Editing a minibinder against ribonuclease H

The target is ribonuclease H from a Planctomycetota bacterium.

Target sequence: MTATKYCIWTDGACRGNPGHGGWAYIIRADDGTEDVCYDYDPSTTNNRMELTAVLEALRSIPEGSSAQLFSDSQYVVKGMSQWVAGWQKRNWRKADGKPVLNDDIWKRLVEIASSRKIQWNWVEAHAGQVENERCDALANRAIDEAP

Starting binder sequence: DSEILMALEEALRRVIRRRKERPRLRFMLRIYREGDFTVYTEVIIADFSPEEKERYREGFEEELRKIEERLGLRIRLEFDPEYPGLYFKVFVSR

Here is the predicted structure of the unmutated complex.
């Protein structure tokens, strides 16, 4: 049996930097099943929400799964495709000796992603891609509905 | 299909908005086909009392009946009162 294939859309939002944040994902399996999740964080940043959406989405699919992941975050896509290898080599430290920003989330994401086959796709925000726009709406709804 | 999803989501939001103190909520939704039905499993993870769960169930059923009438649908609700949060499984057909 082959592993289930997924399409994943993620987005994060934050009101201020730092501020009230929200994140969302949509996961569509090849059998048409769709999973949606969104949540709130009272004090965070946009980049942390973008990373959290991806982390939570990947955690929800089985090890060995194949997925195409779509994000409008160049931070996420460039991080996974270009920056993580160097960060791992330097033990997650910048040249000034300080930890890489958001290394707590990055470390978890790299570990989870390593047991899946993920194709990372950047998409332009607000360009009419339905699932990306729905994720944006859900992330903002999480903020609007938070205590 | 998107009209139905929007109606269901709006109905759920109306029911939950009545809650005076809104704890942190994680919303999850699964959509799939089962025979002639499209199934929407809506889950809200939070610490709800049994009384709150029953109130939300009653309110949601009322909203679902309005959707049935407005859109000409058949809707059946399954509710699990023992689930730690709110668990609504909504079966929709024409």
């Amino acid at each position: 049996m082959t592993a289930t294939k997924y399409c994943i859309w993620t987005d994060g939002a934050c009101r201020g930097n730092p501020g009230h944040g929200g994140w969302a994902y949509i996961i569509r399996a090849d059998d048409g099943t769709e999973d949606v999740c969104y949540d709130y964080d009272p004090s965070t940043t946009n980049n942390r929400m973008e990373l959290t959406a991806v982390l939570e989405a990947l955690r929800s699919i089985p090890e060995g799964s194949s997925a195409q992941l779509f994000s409008d975050s160049q931070y996420v896509v460039k991080g996974m495709s270009q920056w993580v290898a160097g960060w791992q080599k330097r033990n997650w430290r910048k040249a000034d000796g300080k930890p890489v920003l958001n290394d707590d989330i990055w470390k978890r994401l790299v570990e989870i992603a390593s047991s899946r086959k993920i194709q990372w796709n950047w998409v332009e925000a607000h360009a009419g891609q339905v699932e990306n726009e729905r994720c944006d709406a859900l992330a903002n709804r999480a903020i609007d509905e938070a205590p | 299909d998107s009209e139905i999803l929007m109606a269901l989501e709006e109905a759920l939001r109306r029911v939950i908005r009545r809650r005076k103190e809104r704890p942190r909520l994680r919303f999850m939704l699964r959509i799939y086909r089962e025979g002639d039905f499209t199934v929407y499993t809506e889950v809200i993870i939070a610490d709800f009392s049994p009384e709150e769960k029953e109130r939300y169930r009653e309110g949601f059923e009322e909203e679902l009946r309005k959707i049935e009438e407005r859109l000409g649908l058949r809707i059946r609700l399954e509710f699990d009162p023992e689930y730690p949060g709110l668990y609504f499984k909504v079966f929709v057909s024409r």

Every structure and binding effect described here is computed, and none is a laboratory measurement.

1. Problem: L5M/F27D changes Leu5 in the binder's first helix and Phe27 in its first strand. The starting design, the first incumbent, has no reliable placement on the target, so neither residue has known contacts. How does the mutant compare? Solution: It is predicted to bind worse. It cannot be placed either, so contacts offer no explanation, although aspartate is generally a poor strand former.

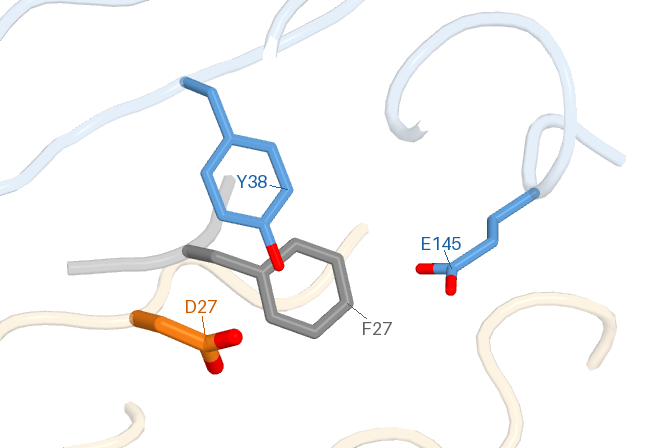
F27D near target Tyr38 and Glu145, with the old side chain in gray, the new one in orange and target residues in blue. Only one of the repeated predictions is pictured each time, with dashes for its possible hydrogen bonds; some don't hold up in repeat predictions, and the text doesn't count them.

2. Problem: G85F puts an aromatic ring on Gly85, a binder loop residue with no established target partner. What follows? Solution: Predicted binding is weaker, and the binding position stays uncertain. The loop may need glycine's flexibility or small size.

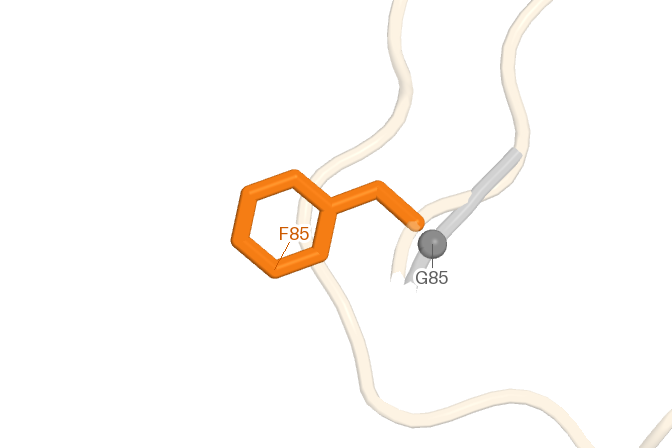
G85F, with the old binder laid onto the new pose and no target residue close enough to draw.

3. Problem: L29F enlarges Leu29 in the binder's first strand while keeping it hydrophobic. Its contacts in the incumbent are unknown. Does the size matter? Solution: This mutant is a poorer predicted binder. The ring may be harder to accommodate, but there is no trustworthy complex in which to check.

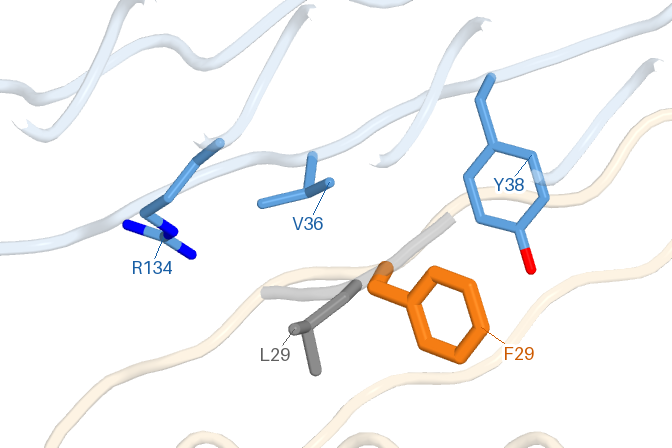
L29F with target Val36, Tyr38 and Arg134.

4. Problem: R13V/F27Q removes the charge of Arg13 in the binder's first helix and makes strand residue Phe27 polar. Neither has assignable contacts. What is the result? Solution: The mutant is predicted to bind more weakly, leaving the starting design as the incumbent. No clear docking arrangement emerges, and the effects of the two edits cannot be separated.

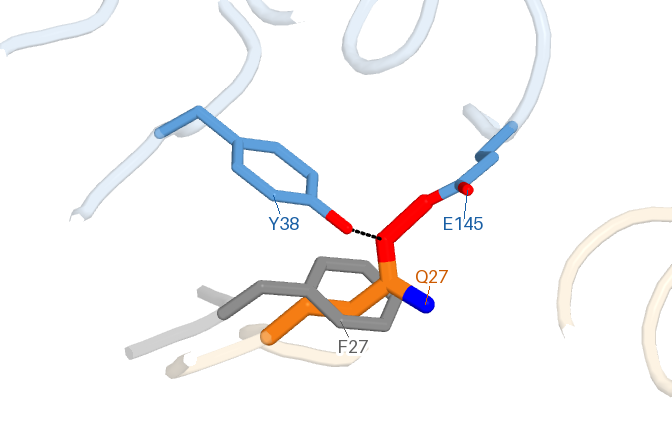
F27Q with target Tyr38 and Glu145.

5. Problem: M6E replaces Met6, in the binder's first helix and without known contacts, with negatively charged glutamate. How does it fare? Solution: It is predicted to bind better and becomes the incumbent. The binder now takes up a defined position, with its first strand alongside a target strand. Glu6 itself makes no consistent target contact, so the benefit may be indirect, perhaps because a polar residue suits this part of the helix.

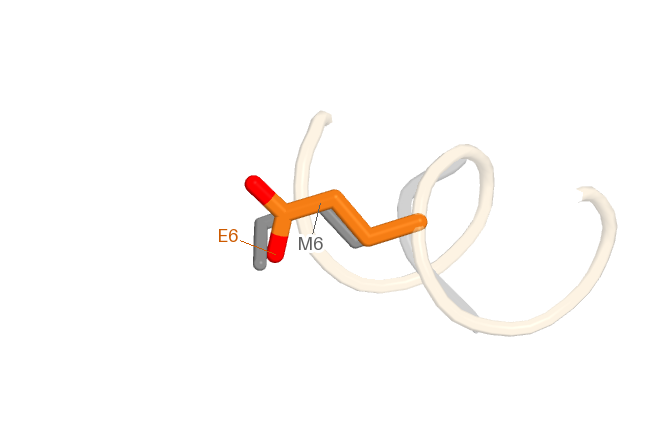
M6E, with no target residue near enough to be shown.

6. Problem: R18Y/E21R alters Arg18 in the binder's first helix and reverses the charge of Glu21 in the following loop. Neither touches the target consistently. What happens? Solution: Predicted binding is far worse, and the defined placement disappears. Lost direct contacts cannot explain this. The edits may instead disturb how the helix and loop position the binding strand.

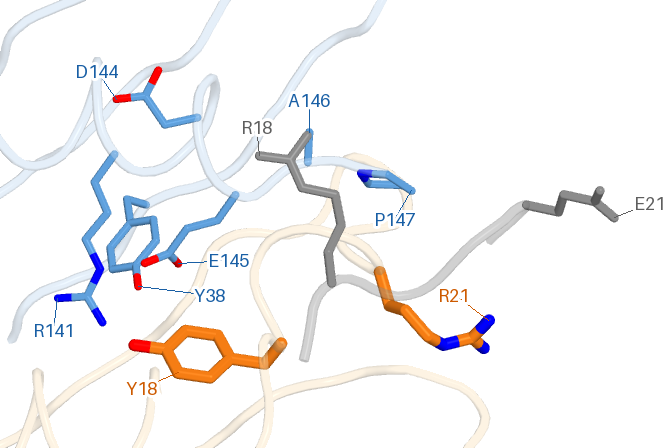
R18Y/E21R laid onto the earlier design's pose, near target Tyr38, Arg141 and Asp144 through Pro147.

7. Problem: R13V/F27N edits the binder's first helix and strand. Arg13 rests against target Glu145 and the like-charged Arg141, while Phe27 lies against target Tyr38 and shares a backbone hydrogen bond with it. How do valine and asparagine compare? Solution: The mutant is a far poorer predicted binder and has no dependable placement. Losing packing at both sites may outweigh any relief of charge repulsion, though neither edit can be blamed alone.

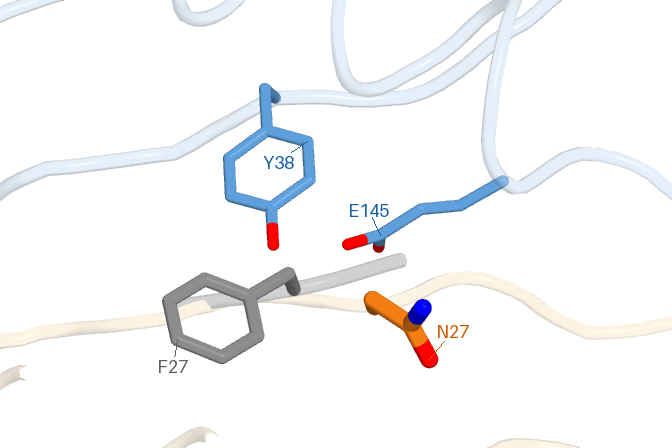
F27N with target Tyr38 and Glu145.

8. Problem: L25F/R26H changes two binder neighbors. Loop residue Leu25 grazes target Tyr38, Asp39 and Tyr40. Strand residue Arg26 packs against target Trp23, Cys37 and Asp39, forms salt bridges with target Asp39 and Glu56, and sits near the target's positive Arg59. What is the effect? Solution: This mutant is predicted to bind far more weakly, and its position becomes uncertain. Histidine is shorter and mostly neutral, so it probably cannot sustain the salt bridges. The bulkier Phe25 may also contribute.

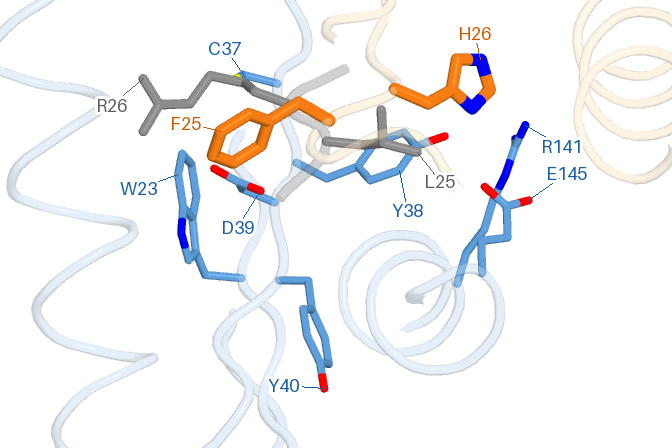
L25F/R26H laid onto the earlier design's pose, with target residues including Trp23, Cys37, Tyr38 and Asp39.

9. Problem: R18K/F27M keeps the positive charge at binder Arg18, which has no regular target partner, and substitutes a flexible hydrophobic chain for Phe27, which lies against target Tyr38. What is the outcome? Solution: The mutant is predicted to bind worse and cannot be docked with confidence. Methionine may be an inadequate stand-in for a flat ring, although an effect of Lys18 cannot be excluded.

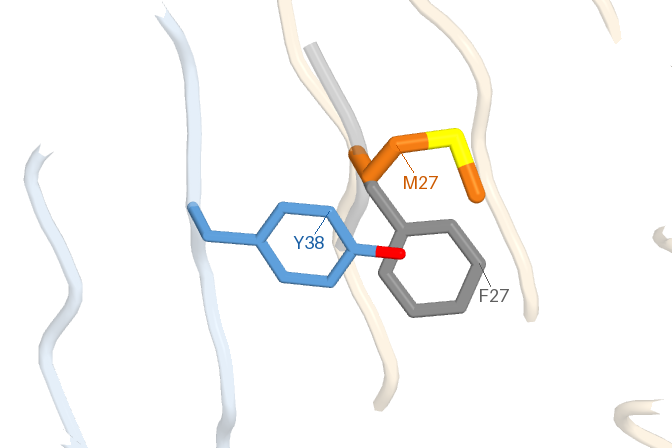
F27M beside target Tyr38.

10. Problem: E9D/E42F shortens binder helix residue Glu9, which forms a salt bridge with target Arg141. It also puts a ring in place of Glu42, in the binder's second strand and without lasting target contact. How does the pair fare? Solution: It is predicted to bind far more tightly, and both edits join the incumbent. Asp9 keeps the salt bridge, and Phe42 gains no steady partner. Elsewhere, binder Arg24 now packs against target Tyr40, and binder Arg30 against target Asp35. The shorter acid may seat the helix better, or phenylalanine may stabilize the binder's sheet, but the credit cannot be divided.

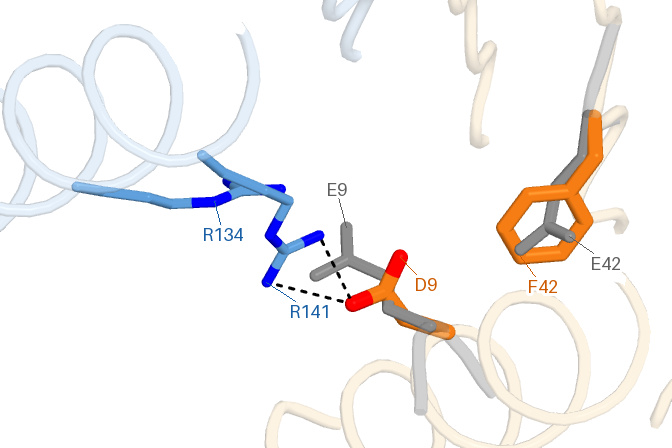
E9D/E42F with target Arg134 and Arg141.

11. Problem: L29V/T41E trims binder Leu29, which packs against target Val36 and pairs with its backbone, and adds a charge at Thr41, a second-strand binder residue with no stable target contact. What changes? Solution: Predicted binding is about the same, so the incumbent stays. Val29 retains both interactions, suggesting that a smaller aliphatic side chain suffices, and Glu41 finds no target partner. Binder Glu6 gains a salt bridge to target Arg141 and binder Asp9 a hydrogen bond to target Tyr38, while binder Ile31 loses its packing against target Glu34.

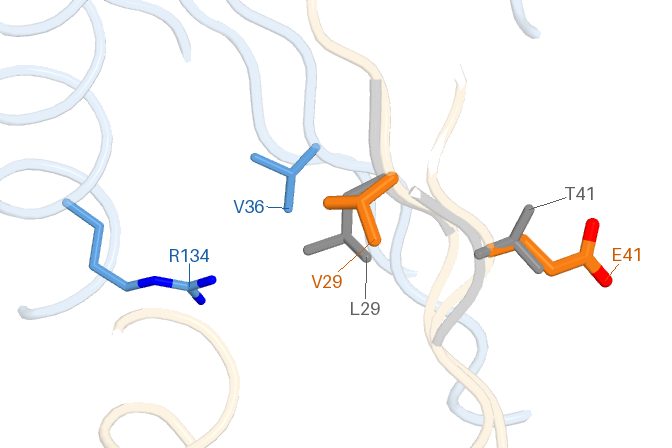
L29V/T41E with target Val36 and Arg134.

12. Problem: L25G/T41I removes the side chain of binder Leu25, which now only brushes target Asp39, and makes Thr41, still without a target partner, more hydrophobic. What results? Solution: The mutant is a better predicted binder and takes over as the incumbent. Gly25 still brushes Asp39, and Ile41 makes no persistent target contact. Binder Arg24 trades a hydrogen bond to the backbone of target Tyr40 for packing against target Pro147. Glycine may let the loop settle differently, or isoleucine may strengthen the sheet.

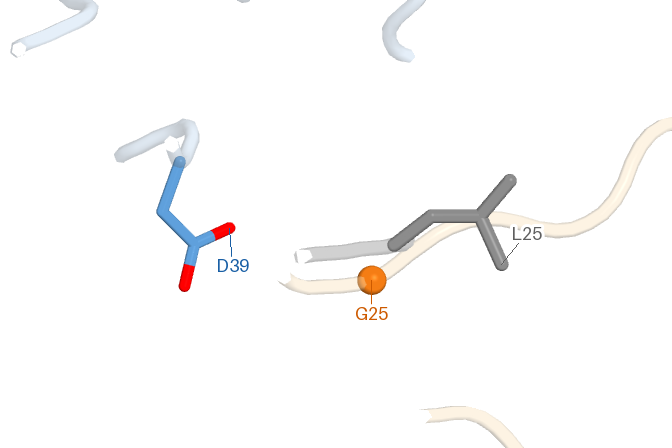
L25G beside target Asp39.

13. Problem: R22H replaces binder loop residue Arg22, which makes glancing contact with target Glu145. How does histidine compare? Solution: Predicted binding is essentially unchanged, and the edit is not kept. His22 has no steady target contact, while binder Arg24 now lies against target Glu145 and hydrogen-bonds to its backbone. The original contact probably contributes little, or Arg24 compensates for it.

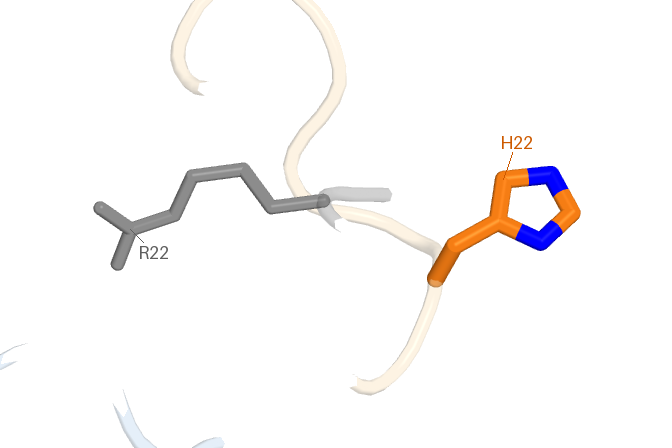
R22H, with the old binder overlaid on the new pose and no target residue within drawing distance.

14. Problem: R24Q/R26I neutralizes two binder arginines. Arg24 rests on target Pro147, while Arg26 packs against target Trp23, Cys37 and Asp39 and pairs its charge with target Asp39 and Glu56. What follows? Solution: The mutant is predicted to bind far worse, with no reliable placement. Isoleucine cannot form salt bridges, and the result echoes mutant 8. Both point to a need for Arg26, although each includes another edit.

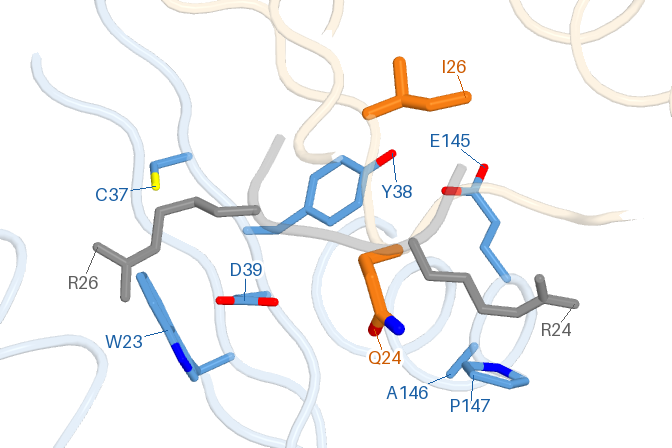
R24Q/R26I laid onto the earlier design's pose, with target residues including Trp23, Cys37, Asp39 and Pro147.

15. Problem: M28L/R30I edits the binder's first strand. Met28 packs against target Cys37, and Arg30 lies against target Thr33 and Asp35, forming a salt bridge with the latter. How do branched hydrophobic residues fare here? Solution: Predicted binding is far weaker. Leu28 still packs against Cys37, but Ile30 only skims target Thr33, Glu34 and Asp35. Losing arginine's reach and charge is the likelier cause, though that edit is not tested alone.

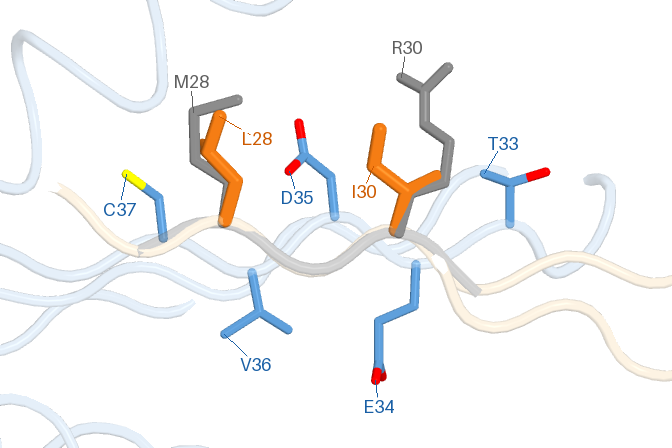
M28L/R30I with target residues Thr33 through Cys37.

16. Problem: D9N/F27H turns binder Asp9, the salt-bridge partner of target Arg141, into an amide. It also gives binder position 27 a smaller, polar ring where phenylalanine meets target Tyr38. What is the net effect? Solution: This mutant is a poorer predicted binder. Asn9 has no lasting target contact, whereas His27 keeps the packing and backbone pairing and adds a hydrogen bond to Tyr38. The lost salt bridge may outweigh that addition, or partly burying a polar ring may carry its own cost.

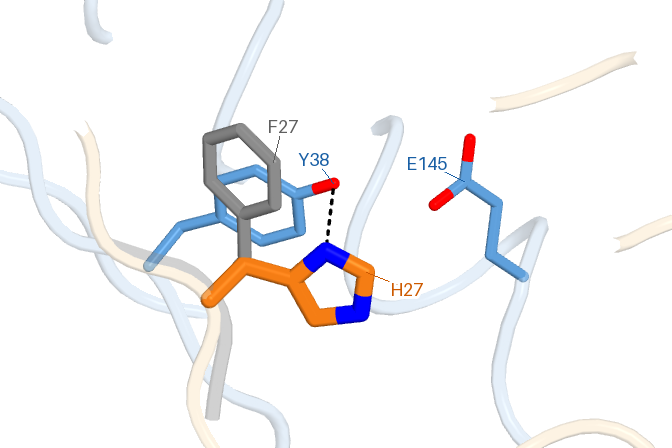
F27H with target Tyr38 and Glu145.

The best design overall is mutant 12, which carries M6E/E9D/L25G/T41I/E42F. It is predicted to bind far better than the starting design, and its interface is modelled with confidence.

Final binder sequence: DSEILEALDEALRRVIRRRKERPRGRFMLRIYREGDFTVYIFVIIADFSPEEKERYREGFEEELRKIEERLGLRIRLEFDPEYPGLYFKVFVSR

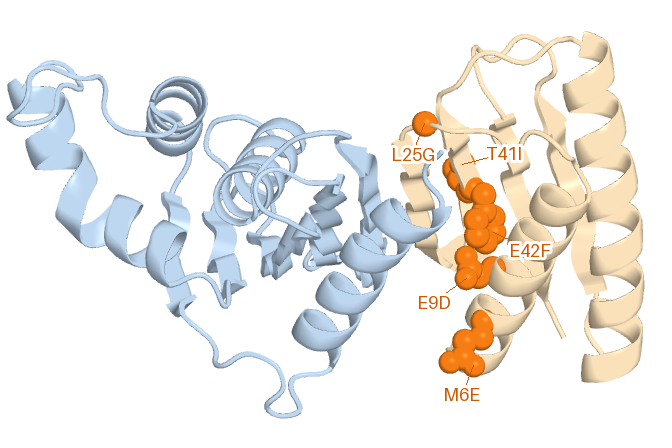
The whole final complex, with the target in pale blue, the binder in pale orange and side chains that differ from the start as orange spheres.

The predictions favor a binder that pairs a strand with the target's own, using backbone hydrogen bonds from binder Phe27, Leu29 and Ile31 to target Tyr38, Val36 and Glu34, respectively. Hydrophobic packing supports this pairing: phenylalanine at binder position 27 against target Tyr38, Met28 against target Cys37, leucine or valine at 29 against target Val36, and Tyr32 against target Thr33.

They also favor complementary charges. Long, positive side chains suit binder position 26, reaching target Asp39 and Glu56, and position 30, reaching target Asp35. An acid at binder position 9 meets target Arg141, while binder Arg13 and Arg24 add packing against target Arg141 and Pro147. Binder Glu6, Gly25, Ile41 and Phe42 accompany predicted gains despite little or no target contact, so positions that may shape the fold deserve attention too.

The predictions argue against removing the charges at binder positions 9, 26 and 30 or replacing Phe27, although all of that evidence comes from paired edits. They also disfavor R18Y/E21R and, at least in the starting design, phenylalanine at position 29 or 85.